Interviewer: The target is the ribosome assembly cofactor RimP from Mycoplasmatota: MLNWKLRLQEQFGDTIIDAKETTIDSLFVLDITVKHTDLSKVNAVSSFINDWLNTQNIERFDSICVHSPGISLDYSLTELHNHVGEEILIKLHKNENKVNEYKATLLEVFEDAILLRWNQKGNIRKIKLAKSNIASVQKYVKF

The starting minibinder is: PSLFERLRDVLLDFLRRETGEEIEIKANENALLIPKYGLLIFQLGGLVIIRWRVKYSDIIRKILKVVQRFLDAQ

Predicted structure:
């Protein structure tokens, strides 16, 4: 993709802070950062973005994500200590405990590992996960 | 009920009329999710996310308009 940031900025001006393509579970996401931090304003610009994107070649994307600043769909392992206490989704390189991912609370970050609180179908466990087995980490919204 | 729980009730009624189906909608204090459309609306302070599946952009357009009217009335 040549440059979705520039295309969106041409269309919507300085409301668009950034845009990039990302892959989550082999699904393509167009990740758009807008300057607004108010739900009503983010909803309004999302509606305009949706209308405009429908006139563009977007068939390769599964999803569009529009969000305020300070949110990332990919957390850096070097910055992960800033997210202690958050619910996160961790994808694994190699399966552990019969799963390929953890949806868990980040409890602590060590030099070579992280500590998670993981609810394995009602069984609350503390899991020490090596950073070497972490493929990606992102924000998880729990329902 | 929370903002998103009240919005869920509005959207349930709208989607029943619009599609003729009972579409599942989940809501809590910070978020609303419509799994069928991949629609997530999240707010915690100044951190806001709206995410949707591309293939449902036509119904998403209508949903976001209902959401806007709801939010403007608050």
């Amino acid at each position: 993709m040549l440059n979705w940031k520039l295309r969106l900025q041409e269309q919507f001006g300085d409301t668009i802070i950034d845009a990039k393509e990302t892959t989550i579970d082999s699904l393509f996401v167009l990740d758009i950062t807008v300057k607004h931090t108010d739900l009503s304003k983010v909803n309004a610009v999302s509606s305009f973005i949706n209308d405009w994107l429908n006139t563009q070649n977007i068939e390769r994307f599964d999803s569009i994500c529009v969000h305020s600043p300070g949110i990332s769909l990919d957390y850096s392992l070097t910055e992960l200590h800033n997210h202690v206490g958050e619910e996160i989704l961790i994808k694994l390189h190699k399966n552990e405990n019969k799963v390929n991912e953890y949806k868990a609370t980040l409890l602590e970050v060590f030099e070579d590992a992280i500590l998670l609180r993981w609810n394995q179908k009602g069984n609350i466990r503390k899991i020490k996960l090596a950073k070497s087995n972490i493929a990606s980490v992102q924000k998880y919204v729990k329902f | 009920p929370s903002l998103f729980e009240r919005l869920r009730d509005v959207l349930l009624d709208f989607l029943r009329r619009e599609t003729g189906e009972e579409i599942e909608i989940k809501a809590n204090e910070n978020a609303l999710l419509i799994p069928k459309y991949g629609l997530l609306i999240f707010q915690l302070g100044g951190l806001v996310i709206i995410r949707w599946r591309v293939k449902y952009s036509d119904i998403i357009r209508k949903i976001l308009k209902v959401v806007q009217r709801f939010l403007d009335a608050q």

Designer: All structures and binding outcomes here are computational predictions, and none comes from an assay.

Interviewer: What happens with binder substitutions F4H in helix 1 and D58E in helix 2?

Designer: Predicted binding stays about the same, so the starting design remains the running best. F4 rests against target L39, whereas the more polar histidine only grazes it, and binder I41 picks up a contact with that leucine. Either acid at position 58 hardly reaches target N54.

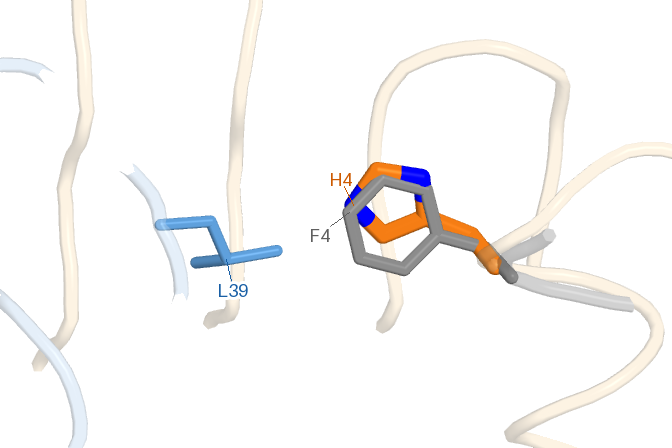
Binder F4H beside target L39, with the old side chain in gray, the new one in orange and the target in blue. Each close-up shows one of several predicted models, with close polar atoms joined by dashes; the text follows the consensus of the predictions, so the two can differ.

Interviewer: How about V54A, in the loop after strand 4, with L71H in helix 2?

Designer: The pair is predicted neither to improve nor to impair binding. V54 nestles among target I58, F61, D62, S63 and I64. The smaller alanine keeps only the I64 contact and the backbone hydrogen bond with D62. H71 holds target L39 but loses S40, and binder R53 loses its salt bridge to target D62. New contacts elsewhere with target L39 and K139 may compensate.

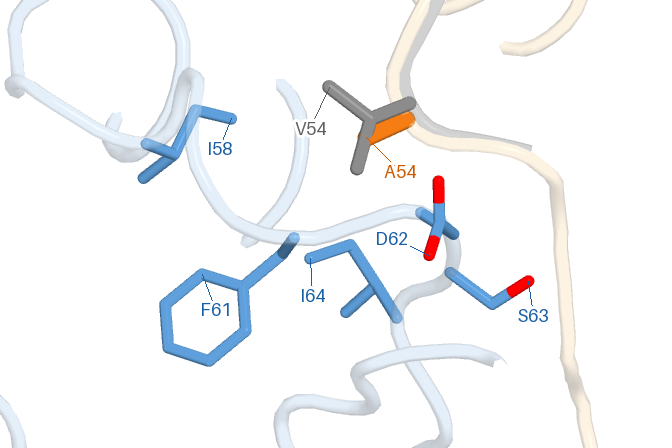
Binder V54A among target I58, F61, D62, S63 and I64.

Interviewer: And F42E in strand 3, with L64F and V67T in helix 2?

Designer: The complex is predicted to be about as stable as before. Position 42 trades nonpolar contact with target V141 for a salt bridge to K139. The larger F64 still covers target S46 and S47 and also reaches N50, while T67 stays against target N43. Losses elsewhere, including binder G46's hydrogen bond to target S68, may offset the gains.

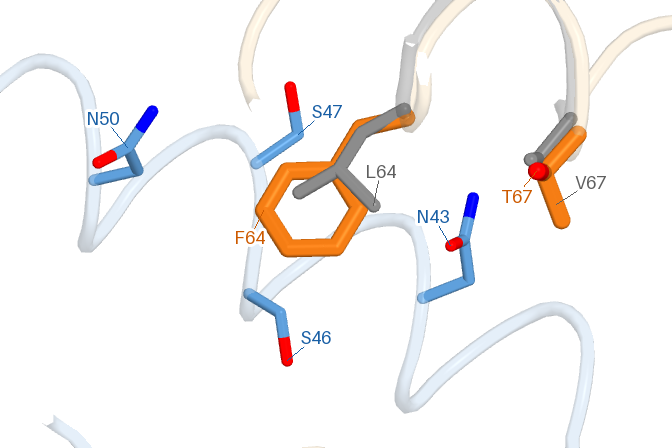
Binder L64F and V67T with target N43, S46, S47 and N50.

Interviewer: What about K26S in strand 1, I49V in strand 4 and R61K in helix 2?

Designer: This variant is predicted to improve binding and becomes the running best. Where R61 only skims target N50 and D51, lysine lies against D51 and forms a salt bridge with it. S26 still meets target F143, and V49 still meets target H67 and I71. Closer contact with D51 is a plausible cause, but the three substitutions arrive together and all carry forward.

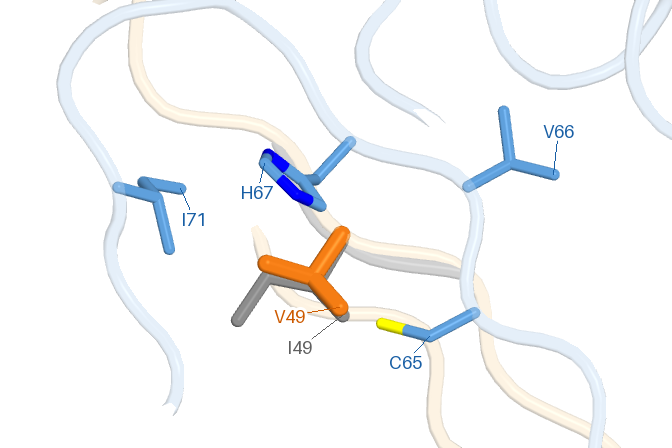
Binder I49V near target C65, V66, H67 and I71.

Interviewer: On that background, what do L32M in strand 2 and K61Q and D72E in helix 2 do?

Designer: They leave predicted binding much as it is. Glutamine gives up the salt bridge but stays against target D51 and hydrogen bonds to S47 and N50, which suggests that position 61 can do without a charge. Position 32 remains marginal to target F143, and E72 has no lasting contact.

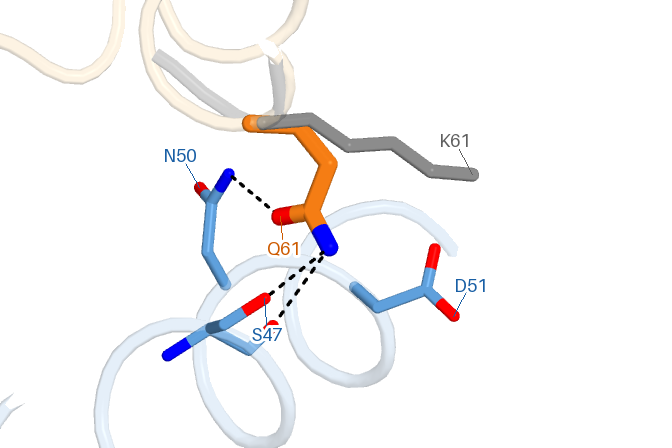
Binder K61Q with target S47, N50 and D51.

Interviewer: What comes of L33Y in strand 2 and Q43K in strand 3?

Designer: No real change in binding is predicted. Tyrosine takes over leucine's contact with target F143, and lysine leans on target L39 as glutamine does, probably through the nonpolar stretch of its side chain.

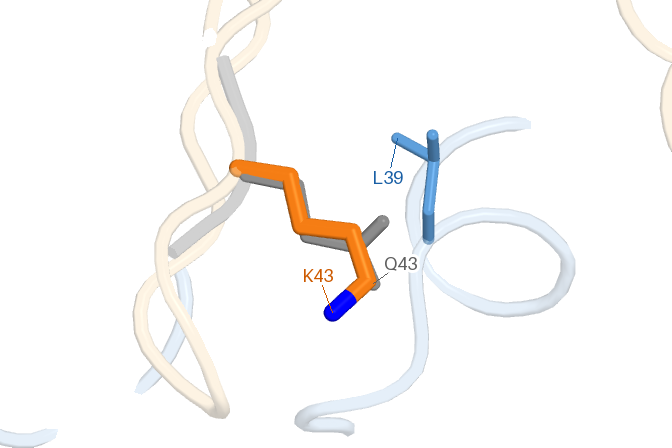
Binder Q43K beside target L39.

Interviewer: Suppose F42L is combined with S57T and Q68A, both in helix 2?

Designer: Predicted stability holds level. Q68 hydrogen bonds to target S40, N43 and A44, and alanine loses that whole network. L42 also loosens the contact with target V141. T57 keeps serine's hydrogen bonds to target N50 and N54 and adds packing against both. Either gains balance losses, or the Q68 network contributes less than it appears to.

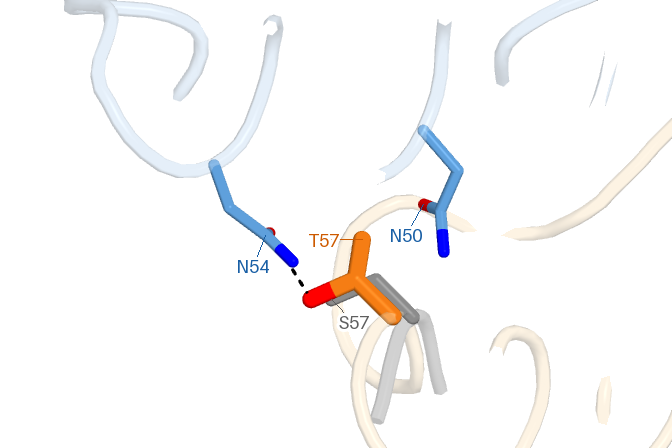
Binder S57T with target N50 and N54.

Interviewer: And L47V in strand 4 with Q68R?

Designer: Binding is predicted to be essentially unchanged. Valine preserves the contact with target I71. Arginine merely brushes target N43, and binder G46 loses its bond to target S68. With no new contact to compensate, glutamine's hydrogen bonds look dispensable.

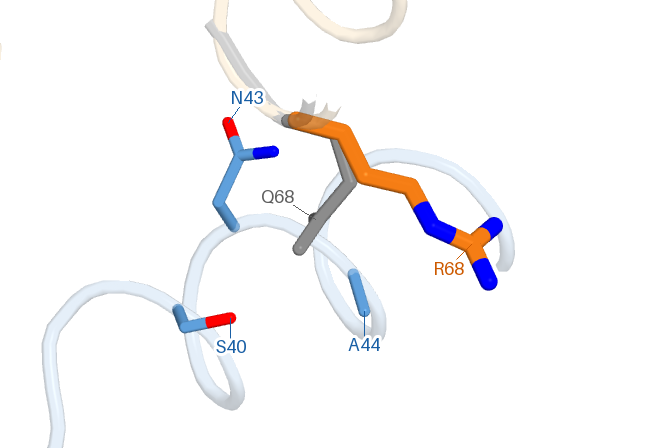
Binder Q68R near target S40, N43 and A44.

Interviewer: How does the variant with L3M in helix 1, L64M and L71I fare?

Designer: It is predicted neither to stabilize nor to destabilize the complex. These substitutions keep both the hydrophobic character and the partners: M64 lies on target S46 and S47, I71 lies on target L39 and S40, and position 3 stays at the fringe of L39.

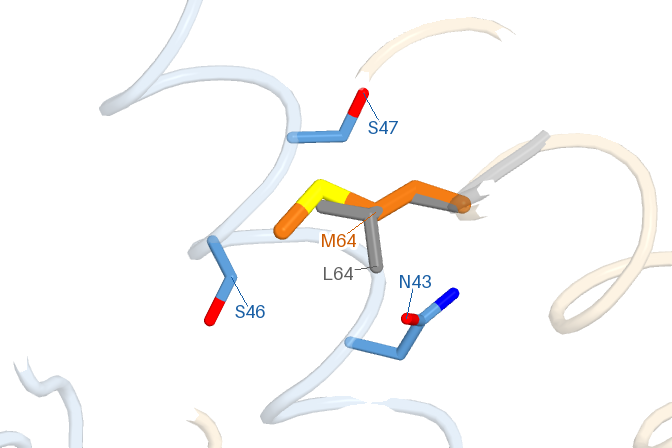
Binder L64M with target N43, S46 and S47.

Interviewer: What about A27R in strand 1, together with L64I and D72F?

Designer: Predicted binding is on a par with the running best. I64 keeps leucine's contacts and adds packing against target N43, while binder I50 loses touch with target S46. R27 scarcely reaches target F143, and F72 finds no steady partner. Position 64 seems to accept several hydrophobic shapes.

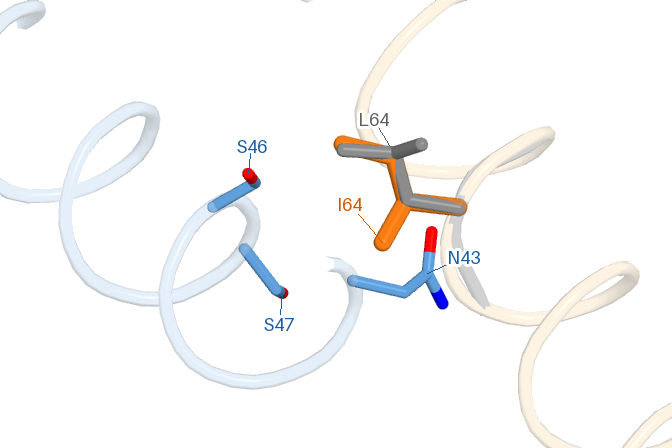
Binder L64I with target N43, S46 and S47.

Interviewer: What happens with L33K and V54T?

Designer: Together they are predicted to stabilize the complex, and both enter the running best. Threonine is close to valine in shape and keeps its contacts with target I58 and F61 through I64, while its hydroxyl adds hydrogen bonds to the backbone of F61 and D62. K33 likewise stays against target F143 and gains a hydrogen bond to its backbone.

Elsewhere, binder F42 gains contact with target F143 as binder A31 loses it, and binder L47 reaches target G70. Adding polar bonds without sacrificing packing probably explains the gain, though neither substitution is isolated.

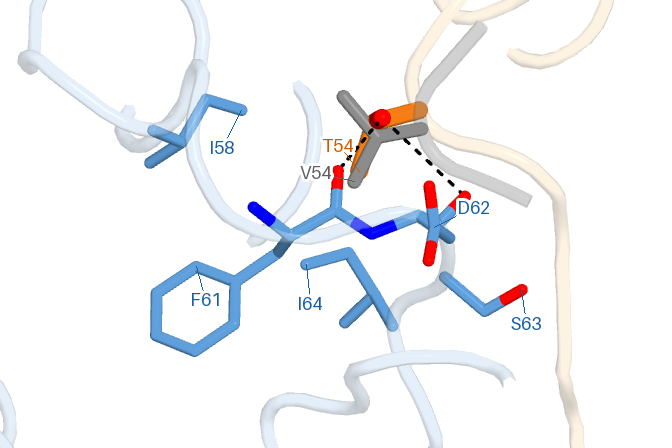
Binder V54T among target I58, F61, D62, S63 and I64.

Interviewer: From there, what do K33Y and F42Y do?

Designer: They are predicted to impair binding, so the running best keeps K33 and F42. Y33 still touches target F143 but lacks lysine's hydrogen bond. Y42 leaves F143 for target V141 and K139, hydrogen bonding to the latter. Binder S26, N28 and A31 gain contacts with the target's tail, evidently without making up the difference. The lost K33 bond may be responsible, but this pair alone cannot show that.

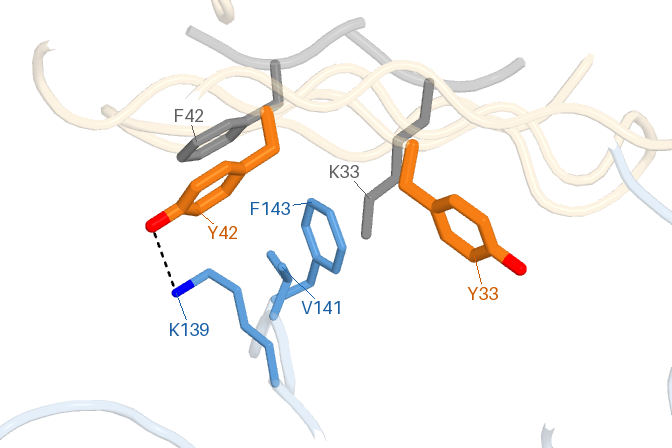
Binder F42Y and K33Y with target K139, V141 and F143.

Interviewer: How about R51E and R53Y in strand 4, with S57N?

Designer: Little difference in binding is predicted. Position 51 touches target C65 with either charge, and position 53 stays at the edge of target D62 and S63. N57 adds hydrogen bonding to target N50, while binder W52 loses its own bond to that residue, so one may simply replace the other.

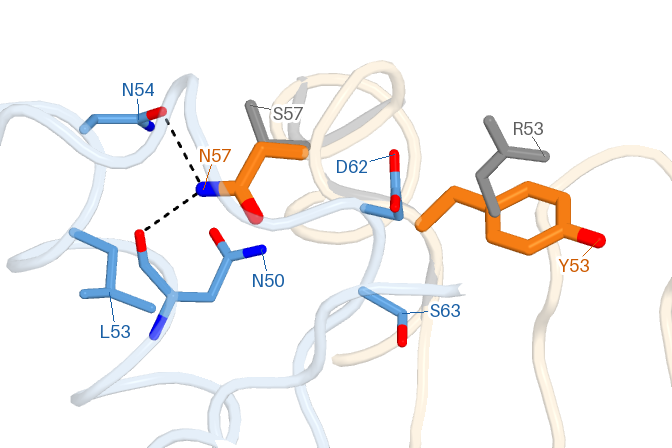
Binder S57N and R53Y near target N50, N54, D62 and S63.

Interviewer: And Q43K paired with S57P?

Designer: The predicted stability of the complex hardly moves. K43 again rests on target L39. Proline gives up serine's hydrogen bonds to target N50 and N54 but sits against N54, and binder D72 gains a bond to target S40. Serine's bonds appear replaceable.

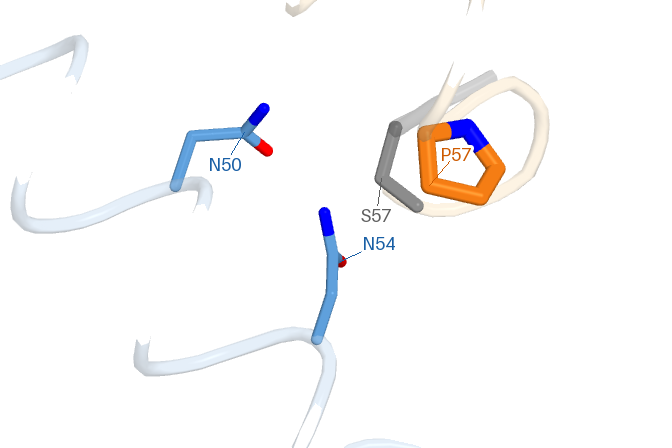
Binder S57P with target N50 and N54.

Interviewer: What follows from F4R, R53K and D72Y?

Designer: This variant is predicted to bind about as well as the running best. R4 lets go of target L39, and binder I41 makes contact there, as it does with F4H, which may cushion the loss. K53 remains peripheral to target D62 and S63, as does Y72 to target S40.

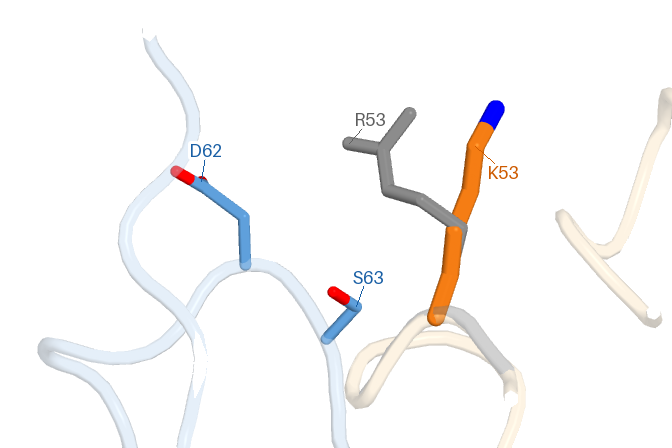
Binder R53K near target D62 and S63.

Interviewer: What if R51E comes with Q68N?

Designer: The predicted effect on binding is neutral. E51 maintains the contact with target C65. Asparagine, shorter than glutamine, only grazes target S40, N43 and A44, and binder F42 slips off target F143. The contacts do not explain why these losses cost so little.

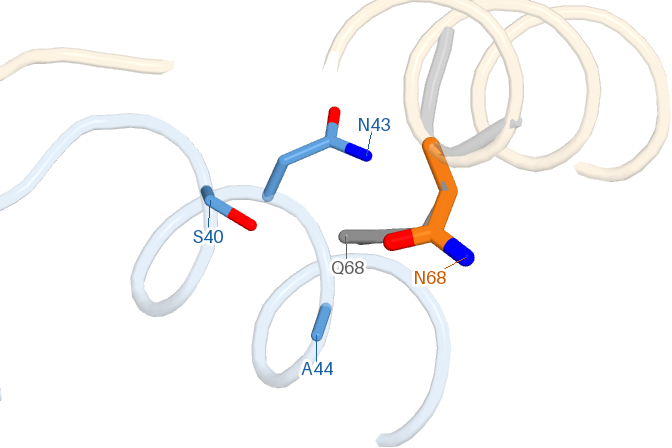
Binder Q68N near target S40, N43 and A44.

Interviewer: And F42Y with I60V and K61F in helix 2?

Designer: Binding is predicted to stay roughly level. Binder F61 cannot form the salt bridge but lies across target S47 and D51, again suggesting that contact matters more than charge there. Position 60 remains barely within reach of target N50. Y42 shifts from target F143 to V141. Its tolerance here points toward K33Y as the trouble in the double tyrosine variant, although the accompanying substitutions leave room for doubt.

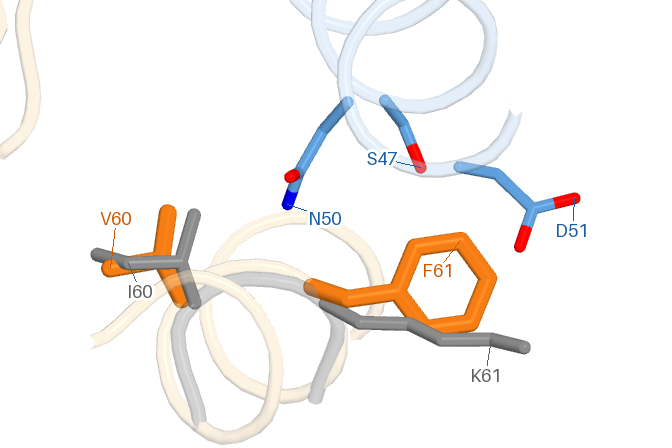
Binder K61F and I60V with target S47, N50 and D51.

Interviewer: Which design is best overall?

Designer: The one carrying K26S, L33K, I49V, V54T and R61K, which together are predicted to improve binding greatly over the start, with a confidently modelled interface. Its sequence is: PSLFERLRDVLLDFLRRETGEEIEISANENALKIPKYGLLIFQLGGLVVIRWRTKYSDIIKKILKVVQRFLDAQ

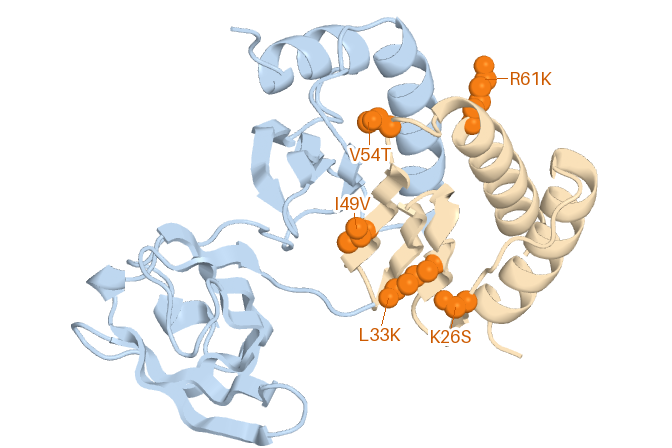
The whole final complex, with the target in pale blue, the binder in pale orange and side chains that differ from the start as orange spheres.

Interviewer: So what does this target want from a binder?

Designer: The predictions favor a strand that pairs with the target's backbone, with binder V48, I50, W52 and the adjoining T54 bonding to target S68, V66, I64 and D62. The hydrophobic side chains at 48, 50 and 52 also lie against the target helix between L39 and N50, though no variant tests them.

Around that core, they favor side chains that pack and make a polar bond at once: threonine at 54 beside target F61 and D62, and lysine at 33 against target F143. Position 61 seems to want a side chain that reaches target D51, whether lysine, glutamine or phenylalanine. Hydrophobic residues suit 47 and 49, near target I71 and H67, and 64, over target S46 and S47.

Binder positions 4, 43, 51, 53, 57, 68 and 72 accept different chemistry with no predicted gain. The combination to avoid is tyrosine at both 33 and 42, which gives up a hydrogen bond and a packing contact with target F143.